# Designing a Minibinder Against a DUF4145 Domain-Containing Protein

The target is a DUF4145 domain-containing protein from Micromonosporaceae.

Target sequence: MEWDSLDEARTEVAASQSAELDKPKIDRGFDDLLPLTESHPTAAVMLAAQRVEAALAKALKANDIAPLRFAFVDMIRAAGRHGLIDNPTERVLHNLRVLRNEVAHSHEAELAGVTPARATDYVATAASMVDVLTSLAVRPTLPFPRQDAVDTEKGADSTN

Starting binder sequence: DELREGFREELDQYIGMFLEGMADELKRMPPEAAEALVVKLAAQVAESMIAVVDSPEEREELRRAFEESLDDLRRRVARVLRQ

A model of the two together, with the target as the first chain:
């Protein structure tokens, strides 16, 4: 299930050296979405995803990374290719994207499996991603190896 | 141009996803609140896209493109609310 894939990706990020993601830093901008997870879980997911997109766009701009197109998937790929985020973080962002798409295409939240508990987990995961991405926008850095230099980076990337 | 076309295409896809996924919730709101929510979301998405554009002239062009799309956006919301 796609919701189980999100949980697995969060665990991998927490186990990685991306220490900011394993700390519960409450982004107060998400306090308004938590009540929505009970009453309008689809809306909570859609709005949380938008905030992740916005934070990602700001991080890309602050690091002079121009994605090929405006889509969320293109922004995630650009961030990974240029070393802004590591593979576990990229996987979390892709899982958030895929779940948002499934929620958006369902005419009922029940069919997409959007329960209040799952929407709450989505919002919490989104808040963690926004916190990390906001830090990268405020203090620009490329902390991870670039993935587009494959012939000269054998082995080194596999140890990270 | 290709930048303006790409911007409109992506914004339209995002708004379509939101309207499709949120139709039942939007219908349960007062019509004015539903319109305001969708317009606010569209503006936030547009600004996220514009933020990744390097040229100040191109950013302003895209802002104008978004402003020009508002009447069509409001008609799309009204259409969803009638269904």

Every structure and every outcome below is computed from modeled complexes of the two proteins; nothing here has been measured.

## E10->V and G21->F

This candidate changes two helix 1 residues of the starting design, E10->V and G21->F. It underperforms the working design in silico, so the starting design stays in place. Binder E10 had rested against target F70 and A71, while G21 formed a backbone-to-backbone H-bond with target A104. V10 finds no lasting partner, and F21 lies against A104 and H105 without that H-bond. The binder also settles differently, losing the contacts of L3 and F7 with F70. A bulky ring probably fits poorly where glycine let the chains come close, but the two mutations cannot be separated.

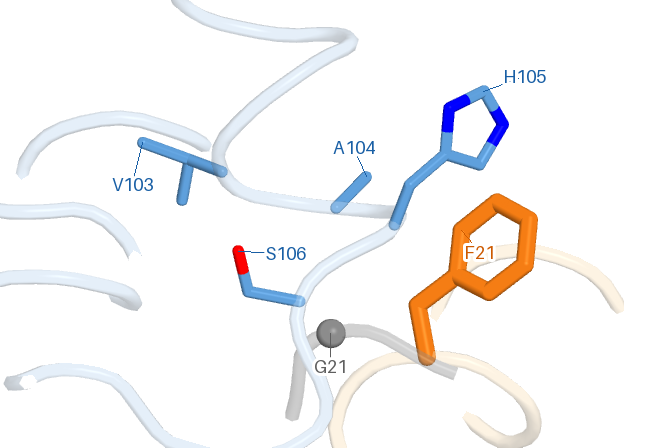
G21->F beside target residues V103, A104, H105 and S106, with the old side chain in gray, the new one in orange and the target's residues in blue. Only one of the repeated predictions is pictured each time, with dashes for its possible hydrogen bonds; only those that persist from model to model count as bonds in the text.

## E10->I

Here E10->I is made alone. Predicted binding is essentially unchanged, and the mutation is not carried forward. I10, like V10, loses the contact with target F70 and A71, and binder L3 and F7 again come away from F70. In exchange, binder E25 H-bonds to both the side chain and the backbone of target T42. The new polar contacts may offset the lost ones.

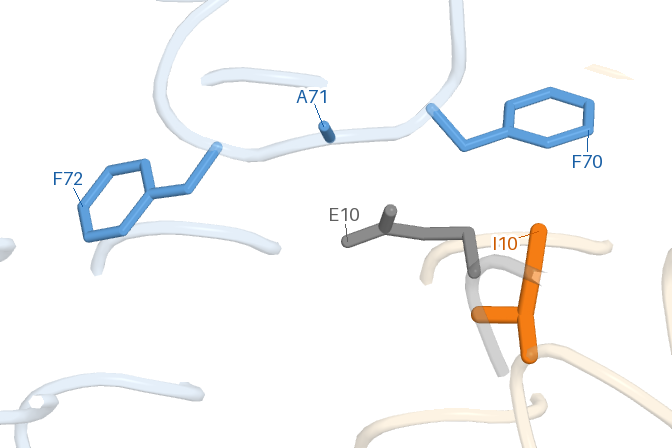
E10->I beside target residues F70, A71 and F72.

## R28->Q

R28->Q sits toward the end of helix 1. Computed binding neither rises nor falls to any meaningful degree, and the working design keeps R28. The arginine only grazes target H40, and so does the glutamine. Elsewhere, binder Y14 loses its contact with Q50 and E20 its packing against H105. Trading a charged side chain for a neutral polar one probably matters little where the contact is so light.

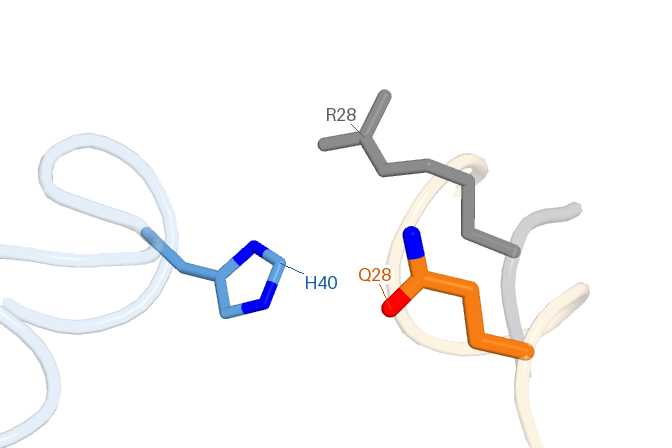
R28->Q beside target residue H40.

## F18->H and G21->S

Both mutations, F18->H and G21->S, are on helix 1. Predicted affinity is far lower, and neither is kept. H18 still touches target M46, as F18 did. S21 rests against A104, but the backbone H-bond that G21 made there is gone. The binder shifts, and L3, F7 and E10 all leave F70, although E25 gains H-bonds to T42. Histidine is more polar than phenylalanine, so it is likely a weaker match for M46; how much of the large drop belongs to each mutation is unknown.

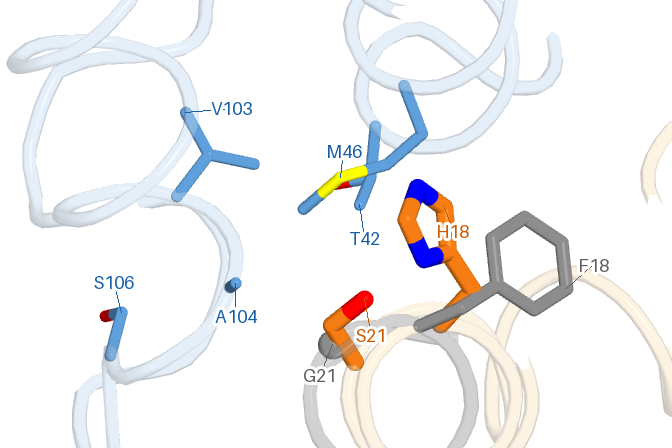
G21->S and F18->H beside target residues T42, M46, V103, A104 and S106.

## M17->T and D24->N

This candidate pairs M17->T with D24->N, again on helix 1. Computed binding goes down, and the working design is retained. M17 had lain against target R100 and A104; T17 holds neither. N24 brushes H107 and E108, much as D24 brushed H107. The binder moves, giving up its F70 contacts from L3, F7 and E10. Threonine is shorter and more polar than methionine, which probably leaves this spot poorly filled, though the pairing keeps the cause open.

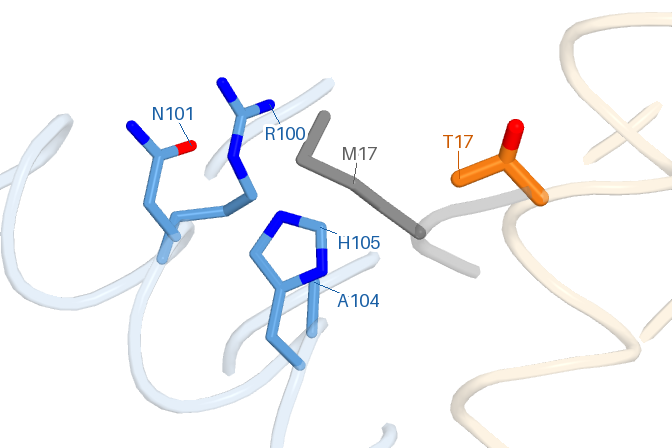
M17->T beside target residues R100, N101, A104 and H105.

## F7->L and Y14->F

F7->L and Y14->F alter two aromatic positions on helix 1. The candidate falls far behind the working design in silico and is set aside. L7 loses F7's contact with target F70. F14 stays against E53 but no longer meets Q50. The binder shifts, L3 and E10 also leave F70, and S48 gains an H-bond to Q50. These contacts do not fully explain so large a drop, because E10->I gave up the same F7 contact at no computed cost.

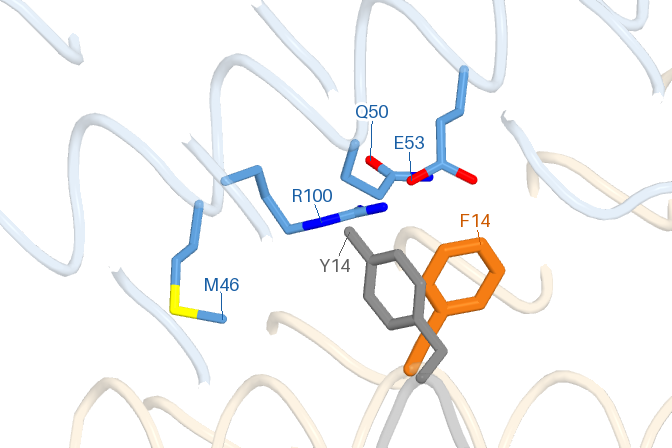
Y14->F beside target residues M46, Q50, E53 and R100.

## E10->A and G21->R

The mutations are E10->A and G21->R, both on helix 1. Predicted binding is reduced, so the working design does not change. A10 is too short to keep E10's contact with F70 and A71. R21 H-bonds to the backbone of target V103 and S106 and also touches A104 and L111, but the backbone H-bond between G21 and A104 disappears and the binder shifts. The new H-bonds evidently do not compensate; the long side chain may need more room than the site offers.

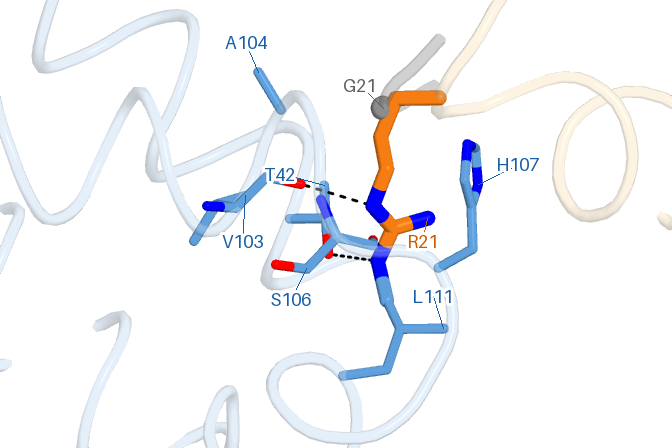
G21->R beside target residues T42, V103, A104, S106, H107 and L111.

## F18->V and E20->S

F18->V and E20->S are tested together on helix 1. Predicted affinity stays about level, and the working design keeps F18 and E20. The smaller V18 only brushes target M46, where F18 made a fuller contact. E20 had H-bonded to H105; S20 instead H-bonds to the backbone of A104. Valine at least remains nonpolar beside M46, and one H-bond replaces another, which may be why little changes overall.

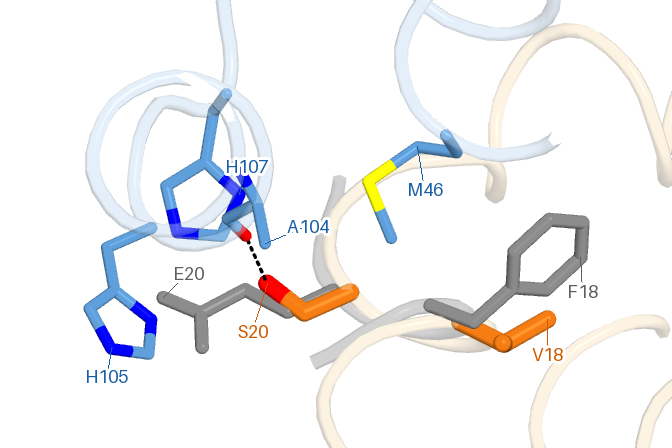
E20->S and F18->V beside target residues M46, A104, H105 and H107.

## G6->A and S48->D

This pair spans two helices: G6->A on helix 1 and S48->D on helix 2. The candidate ranks below the working design in silico, and neither mutation is adopted. A6 gains a firmer contact with target F70. D48 lies against A54 and A57, where S48 met only A54, while the neighboring V52 loses A57. A negative charge is probably a poor match for nonpolar alanines, although G6->A has not been ruled out as a contributor.

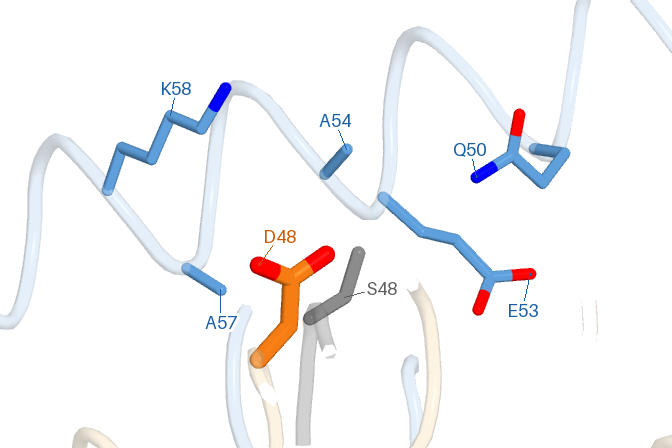
S48->D beside target residues Q50, E53, A54, A57 and K58.

## V52->L and R79->E

V52->L is on helix 2, and R79->E is on helix 3, away from the target. Computed binding goes up, and both mutations enter the working design. V52 had touched target A57, P67, F70 and M75; L52 keeps all but F70 and adds L60. Residue 79 has no target contact before or after. Leucine's longer nonpolar side chain probably suits this greasy patch, but the share due to R79->E is unknown. The gain comes even though Y14 loses Q50 and D24 now sits near the like-charged E110.

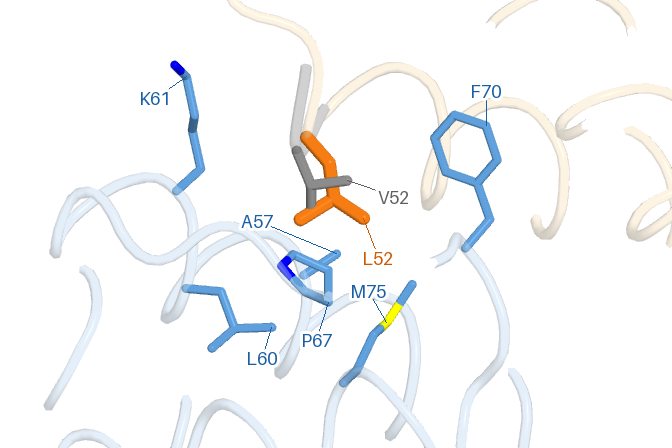
V52->L beside target residues A57, L60, K61, P67, F70 and M75.

## Y14->W and E20->K

Y14->W and E20->K are both on helix 1. The candidate outperforms the working design in silico, and both mutations are carried forward. Y14 had touched E53, with H-bonds to E53 and to the backbone of F72; W14 rests against Q50 instead. K20 keeps E20's contact with A104 but gives up H105. The backbone H-bond from G21 to A104 is absent, while F18 and M22 reach L47 and R28 H-bonds to H40. Tryptophan's broad ring may help helix 1 settle over this surface, but the mutations were not separated.

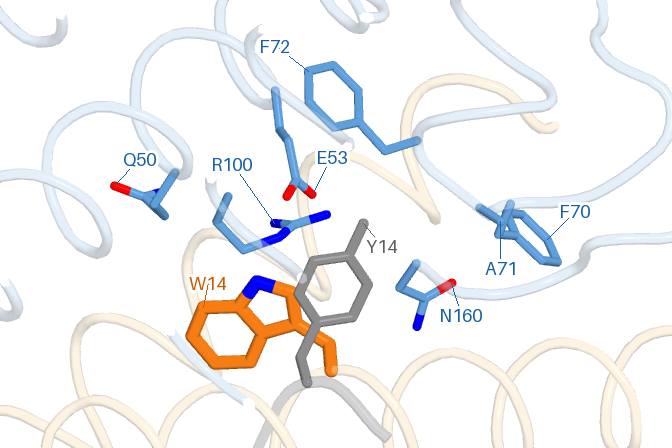
Y14->W beside target residues Q50, E53, F70, A71, F72, R100 and N160.

## E10->Y

E10->Y is a single mutation on helix 1. Predicted binding is improved, and Y10 joins the working design. E10 had rested against target F70 and A71; Y10 turns to E53, both touching it and H-bonding to it. The binder shifts: L3 and F7 leave F70, E9 forms a salt bridge with R69, W14 reaches L47, and the G21 backbone H-bond with A104 returns. Replacing an acid with a neutral side chain that can H-bond plausibly suits a neighborhood containing the acidic E53.

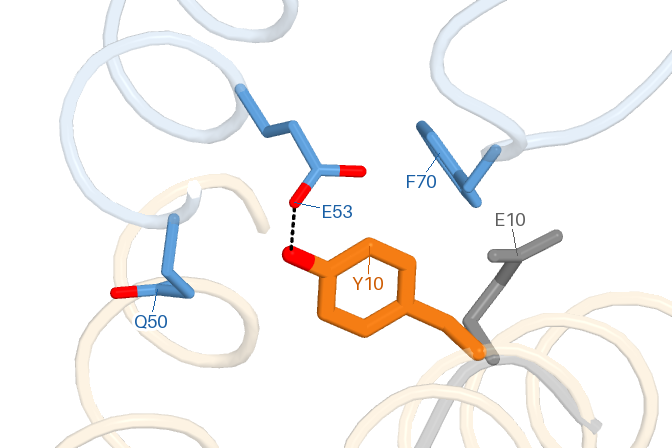
E10->Y beside target residues Q50, E53 and F70, with the old binder laid onto the new pose.

## K20->E and V53->Q

K20->E restores the original helix 1 residue, and V53->Q changes a loop. Predicted binding is about the same, so K20 and V53 remain. K20 lies against target H105; E20 touches A104 and H105 and H-bonds to H105. Q53 gains only a faint contact with K61. Losing the E9 salt bridge with R69 and the D24 contact with H107 may cancel the benefit of the new H-bond.

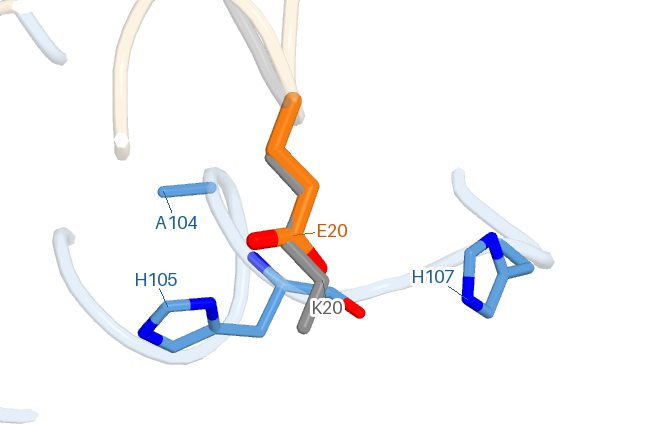
K20->E beside target residues A104, H105 and H107.

## K20->E and E47->G

K20->E returns here beside E47->G on helix 2. The candidate does worse than the working design in silico, and neither mutation is kept. E20 again contacts H105 and H-bonds to it, and Y10 gains Q50, while D24 loses H107. Residue 47 touches nothing on the target in either version. The contacts therefore do not explain the decline; glycine tends to make helices more flexible, which is one possible cause.

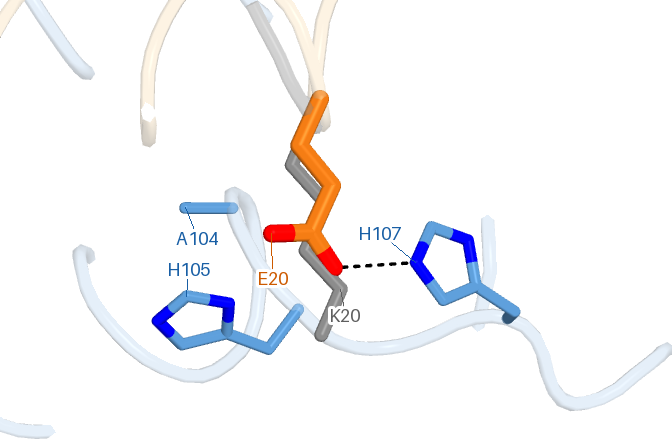
K20->E beside target residues A104, H105 and H107.

## M17->L

M17->L is made alone on helix 1. Predicted affinity holds steady, and the working design keeps M17. M17 rests against target R100; L17 does too, and adds A104. Both side chains are nonpolar and similar in size, which probably explains why they are nearly interchangeable.

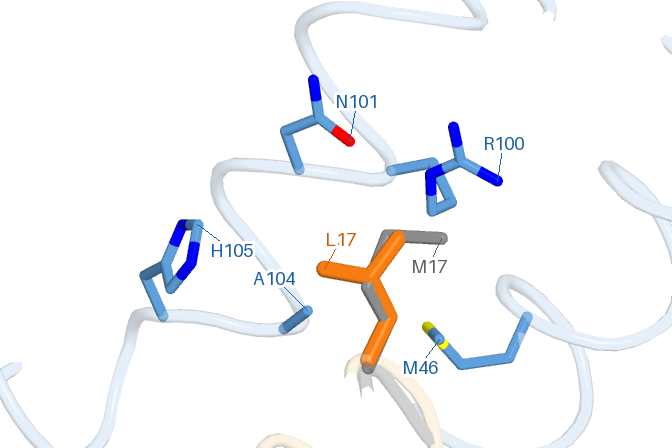
M17->L beside target residues M46, R100, N101, A104 and H105.

## The final design

The best design carries E10->Y, Y14->W, E20->K, V52->L and R79->E. Its predicted affinity is far higher than that of the starting design, and its interface is modeled with confidence.

Final binder sequence: DELREGFREYLDQWIGMFLKGMADELKRMPPEAAEALVVKLAAQVAESMIALVDSPEEREELRRAFEESLDDLRRRVAEVLRQ

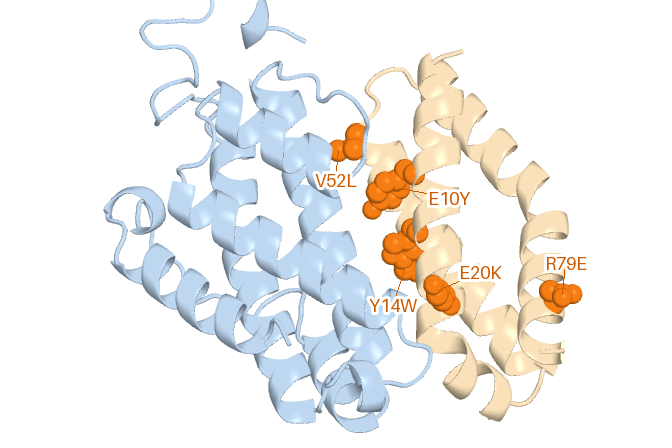
The whole final complex, with the target in pale blue, the binder in pale orange and the side chains that differ from the start as orange spheres.

## What this target wants from a binder

The predictions favor a helix 1 that carries most of the interface, supported by helix 2. At position 10, tyrosine is the clearest lesson, since it was tested alone: it meets target E53, whereas isoleucine brings no gain. At position 14, tryptophan against Q50 and L47 is favored, though it arrived with E20->K.

Position 17 appears to want a nonpolar side chain near R100; methionine and leucine serve equally, while threonine did worse in a pair. Position 18 also seems to prefer a nonpolar residue facing M46. Position 20 is tolerant, with no single choice clearly preferred.

Position 21 is best left as glycine. Phenylalanine, serine and arginine all came with lower predictions, though always beside another mutation. The backbone H-bond to A104 cannot be the whole reason, because one improved candidate lacked it.

On helix 2, position 52 favors leucine against the nonpolar surface around A57, and position 48 is better kept as serine than made acidic, with the doubt that both were tested in pairs. Contact with F70 is not essential: the final design does without it. Charged partners still help define the edges of the modeled interface, where E9 pairs with R69 and D54 with K61.

The main things to avoid are bulk at position 21, polar replacements at positions 17 and 18, and judging a mutation by its new contacts alone.